Stepwise changes to a minibinder for Immunity protein 7

The target is Immunity protein 7, a bacterial protein.

Target sequence: MIEVNGWAVIRESYKEEDDDNELLNSIVKQIESKLNELDYRNEFYSLKCLNGTYHLSIMVNHNHRTVTEHVIDFFKWIAQISKGSYGIMYVQDDEDIERGNEDKFKVWSMKKGKVVELNDIYLSPLNPEIEE

Starting binder sequence: HSGLSRAERKRRAERMAEEIKQDLAEAKALLAQLKQNPGNQQAMQRLLRQVQKLQAQAAEALAIGGEDEEQYKRLGQYRKQANKIPRLAVKAGQ

This is the structural model for those sequences.
Amino acid sequence: MIEVNGWAVIRESYKEEDDDNELLNSIVKQIESKLNELDYRNEFYSLKCLNGTYHLSIMVNHNHRTVTEHVIDFFKWIAQISKGSYGIMYVQDDEDIERGNEDKFKVWSMKKGKVVELNDIYLSPLNPEIEE
Amino acid sequence: HSGLSRAERKRRAERMAEEIKQDLAEAKALLAQLKQNPGNQQAMQRLLRQVQKLQAQAAEALAIGGEDEEQYKRLGQYRKQANKIPRLAVKAGQ
Repeated sequence: MIEVNGWAVIRESYKEEDDDNELLNSIVKQIESKLNELDYRNEFYSLKCLNGTYHLSIMVNHNHRTVTEHVIDFFKWIAQISKGSYGIMYVQDDEDIERGNEDKFKVWSMKKGKVVELNDIYLSPLNPEIEE
Repeated sequence: HSGLSRAERKRRAERMAEEIKQDLAEAKALLAQLKQNPGNQQAMQRLLRQVQKLQAQAAEALAIGGEDEEQYKRLGQYRKQANKIPRLAVKAGQ
């Protein structure tokens, strides 16, 4: 079973001087259009505008890695089209024995147009009785 | 309190949004002048007064027409930009 919990703040630029509402609205339109094409859009994703800022929420519980790969690809695509966006996803796959991740989270960090996979240092390992 | 209909509130908020857009553009021009001449105290004082005006205008416009989704988004973006200007002005003055 695979769990994803994540969010992103959608921004057109990482520099405050380069704020551009028309560019932001264009990026948001692209995200909304992409969401309309995705399976599970209403089950996995929420895009809200709160006080002039757009927030994307991601919540997944699914048993197929292909579904998770598509979620990660979407997160990467957001970073590519919106260089100012930042966010994070916590991914737990309790069957990822090949990489030794069955009892820990992998973190996907979005910042400055890039998404990087990192080891979680806050919640992992999930089985504290064997924690040293 | 006012007896304004939803349509009347929407129209008034739209007019206020256009005024805010123009006033925000003026504030950005003052910020650009300050970036070119950080010691320009007149530009700084005008900018701070303009920002106070913008913040009040945005709050009023949201109270009148913020129930309309498009006006909420538009006015929220203008308010967000106006709120950033004082910090950018301090940075420019350094």

Everything below is computed, structures and outcomes alike: the binding results are predictions taken from a model's own score of the interface, and nothing was measured in a lab.

Step 1 put tyrosine in place of Gly76 and lysine in place of Arg87, both on the binder's third helix. This variant of the binder was predicted to lose a great deal of affinity. Gly76 had only grazed the target's Asn51 and Gly52, while Arg87 had formed a salt bridge with the target's Glu16. The model could not place the variant reliably, so its new contacts can't be read. A bulky ring may be too large for the spot Gly76 fills, but the two changes weren't separated. The starting design stayed the best design so far.

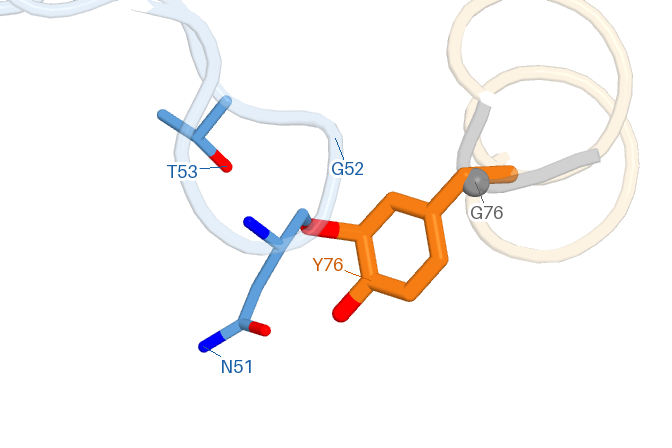
Tyrosine in place of Gly76, with the old side chain in gray, the new one in orange, and the target's Asn51, Gly52 and Thr53 in blue. Each close-up shows one of several predicted models, with close polar atoms joined by dashes; only those that persist from model to model count as bonds in the text.

Step 2 put methionine in place of Lys84 and asparagine in place of Arg87, again on helix 3. When the pair was introduced into the best design so far, predicted binding to the target was much weakened. Lys84 had made a salt bridge with the target's Asp19, and Arg87 one with its Glu16. Neither replacement carries a charge, so both attractions were probably lost, though the variant had no dependable pose to confirm it. The start was kept.

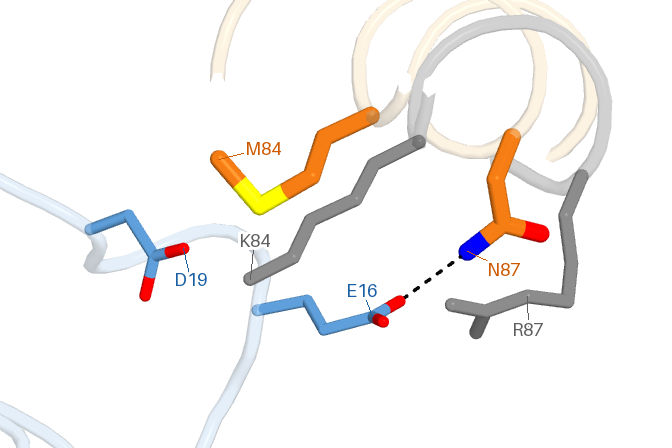
Methionine in place of Lys84 and asparagine in place of Arg87, near the target's Glu16 and Asp19.

Step 3 put glutamine in place of Tyr78 and threonine in place of Lys80. Here's what the pair did to this binder, according to the model: it lowered affinity by a wide margin. Tyr78 had made only slight contact with the target's Asn21, whereas Lys80 had hydrogen-bonded to its Thr53. Threonine is much shorter than lysine and may not reach, but the model gave no trustworthy placement and the changes came together. The start was still the one to build on.

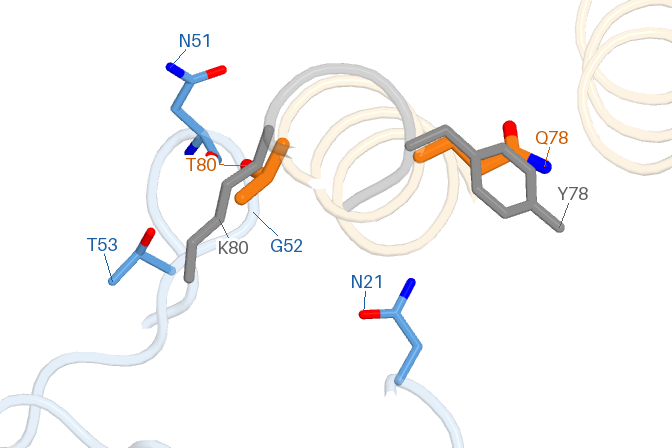
Glutamine in place of Tyr78 and threonine in place of Lys80, near the target's Asn21, Asn51, Gly52 and Thr53.

Step 4 was a single change, asparagine in place of Gln81 on helix 3. This variant was predicted to gain a great deal of affinity. Gln81 had hydrogen-bonded to the target's Asn21. Asn81 kept that bond, added one to the target's Asp19 and packed against Asp19 as well. The binder's Lys80 also gained packing on the target's Gly52 and a hydrogen bond to its backbone. Asparagine has the same amide on a shorter side chain, which probably suits this close spot better. Asn81 was carried forward.

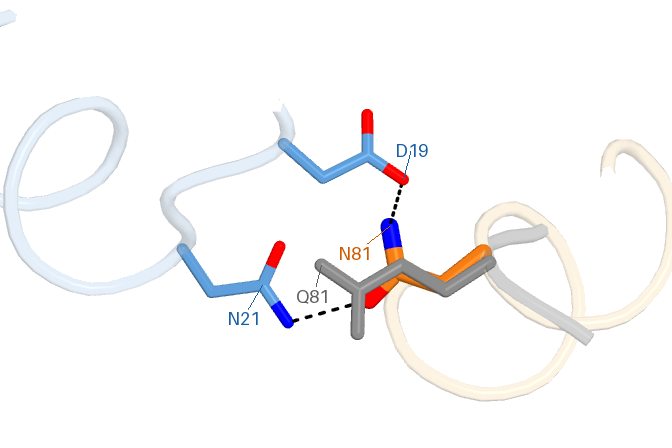
Asparagine in place of Gln81, near the target's Asp19 and Asn21.

Step 5 put arginine in place of Lys73 and phenylalanine in place of Arg79. When both went into the best design so far, predicted binding was strongly weakened. Lys73 had packed against the target's Cys49, and Arg79 had lightly touched its Asn51. With no reliable pose for the variant, the contacts can't say which change did the harm or why. The design with Asn81 stayed in place.

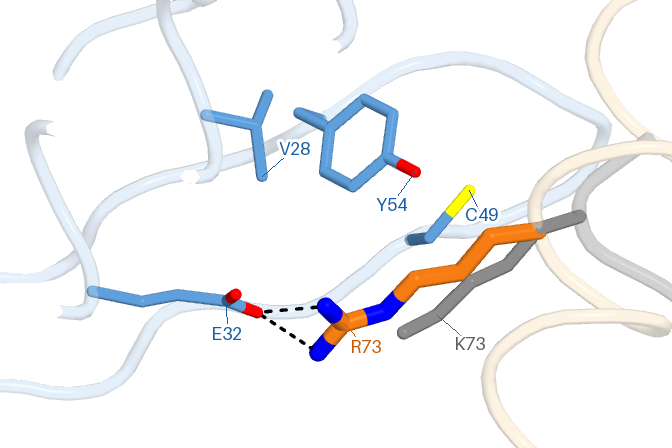
Arginine in place of Lys73, near the target's Val28, Glu32, Cys49 and Tyr54.

Step 6 went back to position 81, with lysine in place of Asn81. Here's what that did to this binder in the model: it lowered affinity by a lot. Asn81 had been hydrogen-bonding to the target's Asp19 and Asn21 and packing on Asp19. Lysine's positive charge might look welcome beside an aspartate, yet the model found no convincing pose. Lysine is longer and lacks the amide, which may be why it was a poor substitute. Asn81 was retained.

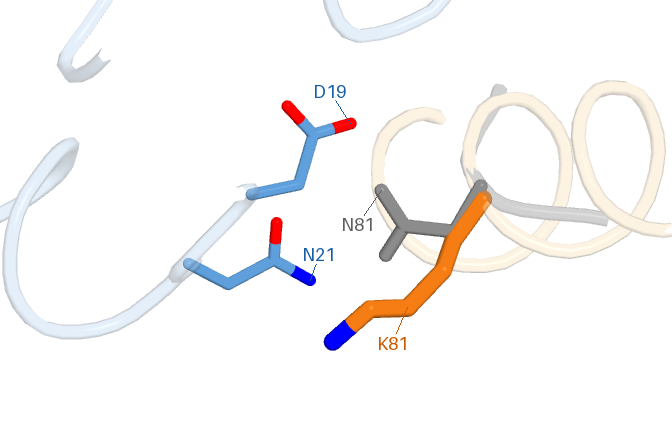
Lysine in place of Asn81, near the target's Asp19 and Asn21.

Step 7 put threonine in place of Gln77, one helical turn before Asn81. This variant was predicted to lose much of its affinity. Gln77 had packed on the target's Asn21 and Gly52 and hydrogen-bonded to its Asn25. Thr77 made only faint contact with the target's Asn21, Leu24, Gly52 and Tyr54, probably because it is too short to do the same job. A new salt bridge from the binder's Lys21 to the target's Glu22 didn't make up for it. Gln77 stayed.

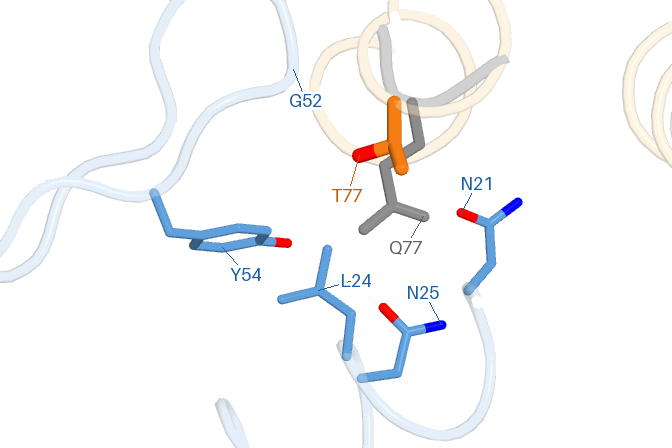
Threonine in place of Gln77, near the target's Asn21, Leu24, Asn25, Gly52 and Tyr54.

Step 8 put asparagine in place of Gly76 and lysine in place of Arg87. When these were introduced into the best design so far, predicted binding to the target was greatly weakened. As before, Gly76 had just brushed the target's Asn51 and Gly52, and Arg87 had held its Glu16 through a salt bridge. Lysine keeps the positive charge, so charge alone doesn't explain the drop, and without a settled pose neither change can be singled out. Gly76 and Arg87 remained.

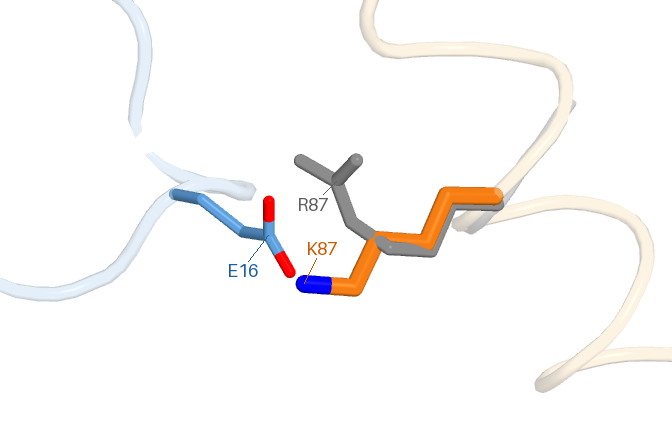
Lysine in place of Arg87, near the target's Glu16, with the variant laid onto the earlier design's pose.

Step 9 put aspartate in place of Tyr72, near the start of the contact stretch on helix 3. Here's what it did to this binder, as predicted: it lowered affinity, plainly though not drastically. Tyr72 had packed on the target's Leu50 and hydrogen-bonded to the backbone of its Asn51. Asp72 made no lasting contact with the target. A small, charged side chain is a poor stand-in for an aromatic ring against a leucine, which likely explains the loss. Tyr72 was kept.

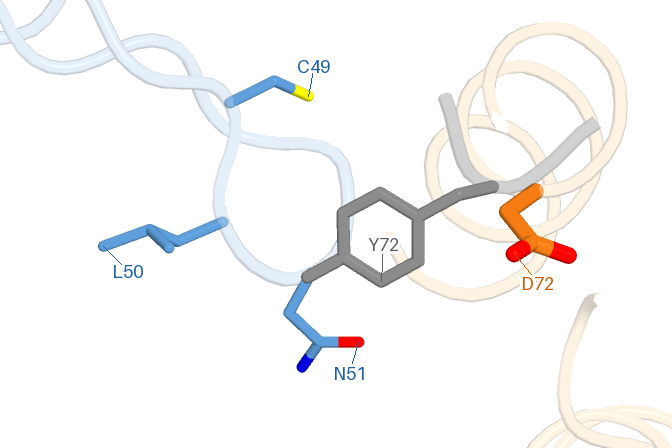
Aspartate in place of Tyr72, near the target's Cys49, Leu50 and Asn51.

Step 10 put valine in place of Lys73 and leucine in place of Ile85. This variant was predicted to gain affinity, a clear improvement. Lys73 had packed on the target's Cys49; Val73 packed on both Cys49 and Tyr54. Position 85 had no steady contact with the target before or after. Valine's nonpolar side chain probably suits those two neighbors, although the leucine may have contributed in some way the contacts don't show. Both changes were carried forward.

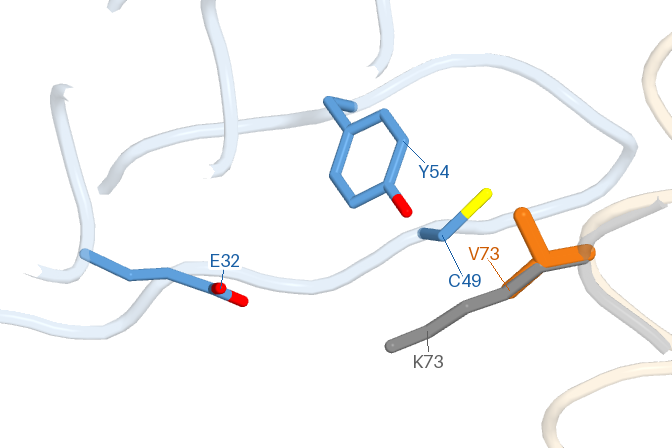
Valine in place of Lys73, near the target's Glu32, Cys49 and Tyr54.

Step 11 put arginine in place of Lys80. When it was introduced into the best design so far, predicted binding was weakened. Oddly, Arg80 looked busier: salt bridges with the target's Glu12 and Asp19, a hydrogen bond to its Asn21, and the existing one to the backbone of Gly52. What it gave up was lysine's packing on Gly52. That may matter, but the contacts don't really explain the result. Lys80 stayed.

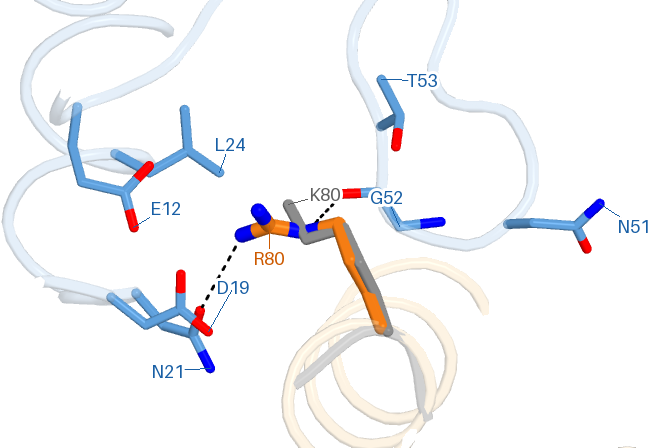
Arginine in place of Lys80, near the target's Glu12, Asp19, Asn21, Asn51 and Gly52.

Step 12 put proline in place of Ser2, in the loop at the binder's start, and serine in place of Gly76. Here's what the pair did to this binder in the model: it kept affinity about the same. Position 2 had no steady target contact either way. Ser76 packed on the target's Asn51 and hydrogen-bonded to the backbone of Gly52, while Tyr72 lost its packing on Leu50. Those shifts may have offset each other. Neither change was carried forward.

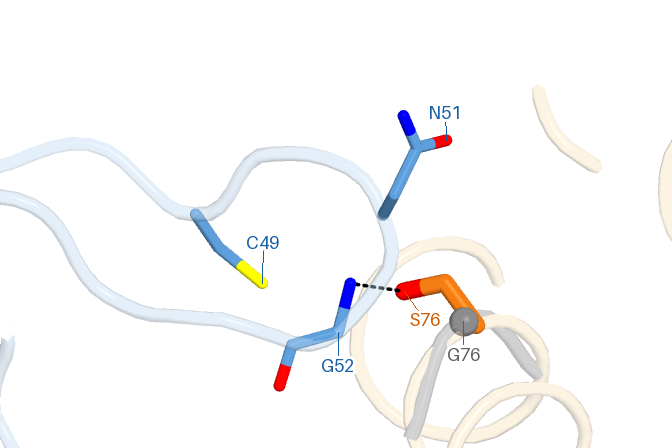
Serine in place of Gly76, near the target's Cys49, Asn51 and Gly52.

Step 13 put tyrosine in place of Lys80 and threonine in place of Leu88. This variant was predicted to lose affinity. Lys80's packing and hydrogen bond at the target's Gly52 disappeared, and Tyr80 packed on the target's Arg11 instead. Leu88 had packed on the target's Glu17; Thr88 only skimmed Glu16. New salt bridges from the binder's Lys35 and Lys91 to Glu17 and Glu16 didn't rescue it. Tyrosine has no amine to replace lysine's, a likely part of the loss. The best design so far was unchanged.

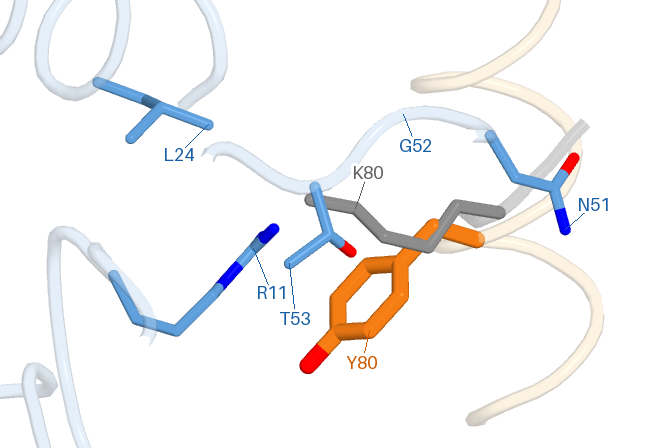
Tyrosine in place of Lys80, near the target's Arg11, Leu24, Asn51, Gly52 and Thr53.

Step 14 put serine in place of Asn81 and methionine in place of Leu88. When both were introduced into the best design so far, predicted binding was severely weakened. Ser81 kept the hydrogen bonds to the target's Asp19 and Asn21 but lost the packing on Asp19, perhaps because it is smaller. Met88 packed on the target's Glu16 as well as Glu17. So modest a change in contacts doesn't fully account for so large a drop. Asn81 and Leu88 stayed.

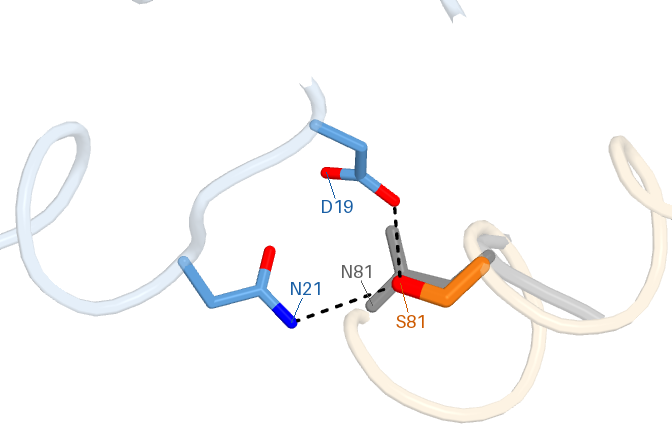
Serine in place of Asn81, near the target's Asp19 and Asn21.

Step 15 put asparagine in place of Lys80 and tryptophan in place of Leu88. Here's what they did to this binder by the model's reckoning: they lowered affinity heavily. Asn80 made only glancing contact with the target's Asn51, Gly52 and Thr53, probably being too short to replace lysine. Trp88 packed on the target's Glu16 and Glu17, but Asn81 lost its packing on Asp19. The two effects can't be separated. Lys80 and Leu88 were kept.

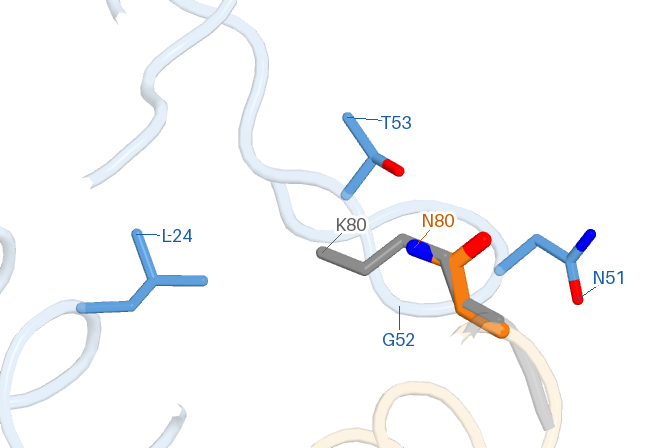
Asparagine in place of Lys80, near the target's Leu24, Asn51, Gly52 and Thr53.

Step 16 put alanine in place of Arg15, on the binder's first helix. This variant was predicted to keep its affinity, near enough. Neither side chain had a steady contact with the target, which fits the flat result. Arg15 was left in place.

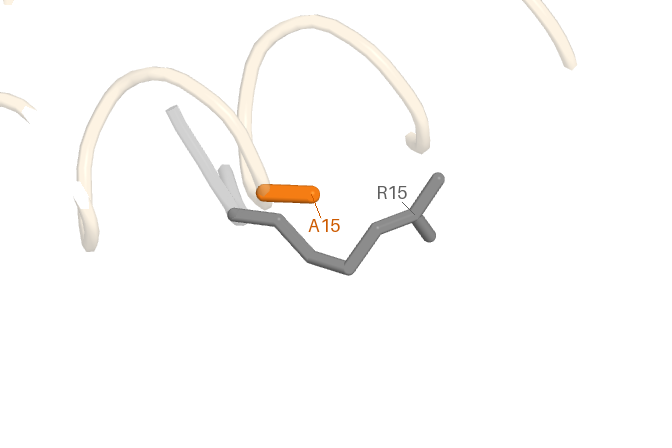
Alanine in place of Arg15, with no target residue close enough to be drawn.

Step 17 put lysine back in place of Val73, along with serine in place of Gly76. When the pair went into the best design so far, predicted binding was weakened. Lys73 packed on the target's Cys49 but lost Tyr54, while Ser76 again packed on Asn51 and bonded to the backbone of Gly52. Since that serine had come with a flat result in step 12, the loss of nonpolar valine is the likelier cause. Val73 stayed.

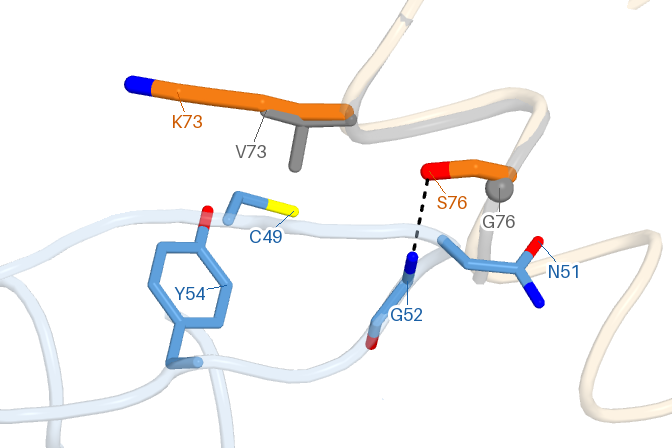
Lysine in place of Val73 and serine in place of Gly76, near the target's Cys49, Asn51, Gly52 and Tyr54.

Step 18 put serine in place of Gly76 and arginine in place of Lys84. Here's what the pair did to this binder, as predicted: it raised affinity, a clear gain. Ser76 made the same contacts as before, and Tyr72 again lost Leu50. Lys84 had a salt bridge with the target's Asp19; Arg84 bridged both Asp19 and Glu16 and packed on Glu16. Arginine's larger charged group probably helps it serve two acids, though the serine may share the credit. Both changes were carried forward.

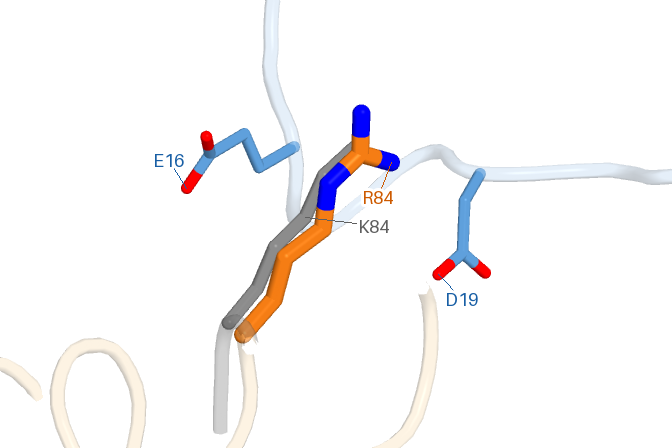
Arginine in place of Lys84, near the target's Glu16 and Asp19.

Step 19 put tryptophan in place of Val73. This variant was predicted to lose affinity, and heavily. Trp73 still packed on the target's Cys49 and Tyr54, and Gln77 even gained a hydrogen bond to Tyr54. The contacts therefore don't explain the drop; tryptophan's bulk may simply be too much here. Val73 was kept.

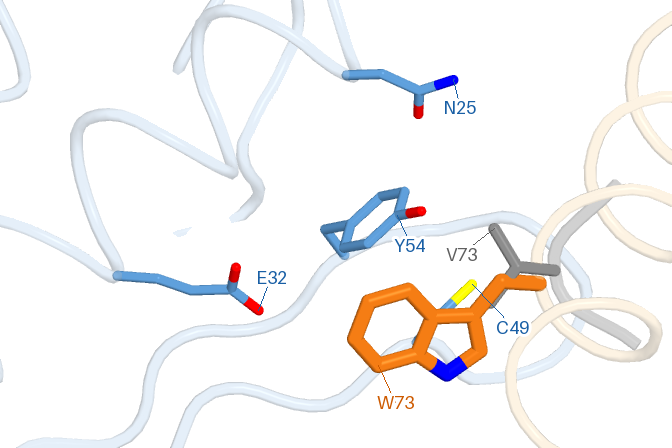
Tryptophan in place of Val73, near the target's Asn25, Glu32, Cys49 and Tyr54.

That leaves the design from step 18 as the overall best, predicted to bind far better than the start. It carries Val73, Ser76, Asn81, Arg84 and Leu85.

Final binder sequence: HSGLSRAERKRRAERMAEEIKQDLAEAKALLAQLKQNPGNQQAMQRLLRQVQKLQAQAAEALAIGGEDEEQYVRLSQYRKNANRLPRLAVKAGQ

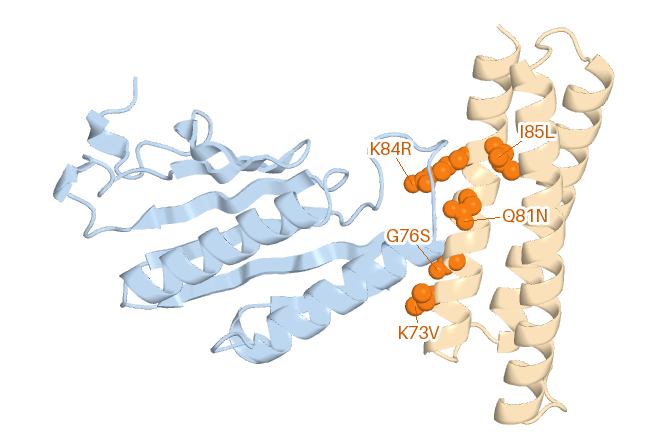
The whole final complex, with the target in pale blue, the binder in pale orange, and the side chains that differ from the start as orange spheres.

So what does this target want from a binder? The predictions favor one helix carrying most of the interface, with a different kind of side chain at each end. Toward the target's Cys49, Leu50 and Tyr54, they favor an aromatic at 72 (tyrosine over aspartate) and a mid-sized nonpolar residue at 73, where valine looked better than lysine or tryptophan. At 76, keep it small: glycine and serine were both tolerated, while tyrosine and asparagine appeared only in poor pairs.

In the middle, they favor side chains of the right length and polarity. Glutamine at 77 beat threonine, and asparagine at 81 beat glutamine and lysine, with serine also poor in a paired change. Lysine at 80 beat arginine directly, and threonine, tyrosine and asparagine all did badly there in pairs.

Toward the target's Glu16, Glu17 and Asp19, they favor positive charge: arginine at 84, probably, and arginine at 87, though 87 was never changed alone. Lys28 and Lys91 also form salt bridges there in the final model but were never tested. Leu88 packs beside them, and its replacements were only tried alongside other changes, so treat it as a sensible default. Above all, avoid trading away these charges or forcing bulk in at 73, and don't count contacts as proof: arginine at 80 and tryptophan at 73 both looked well connected and still scored worse.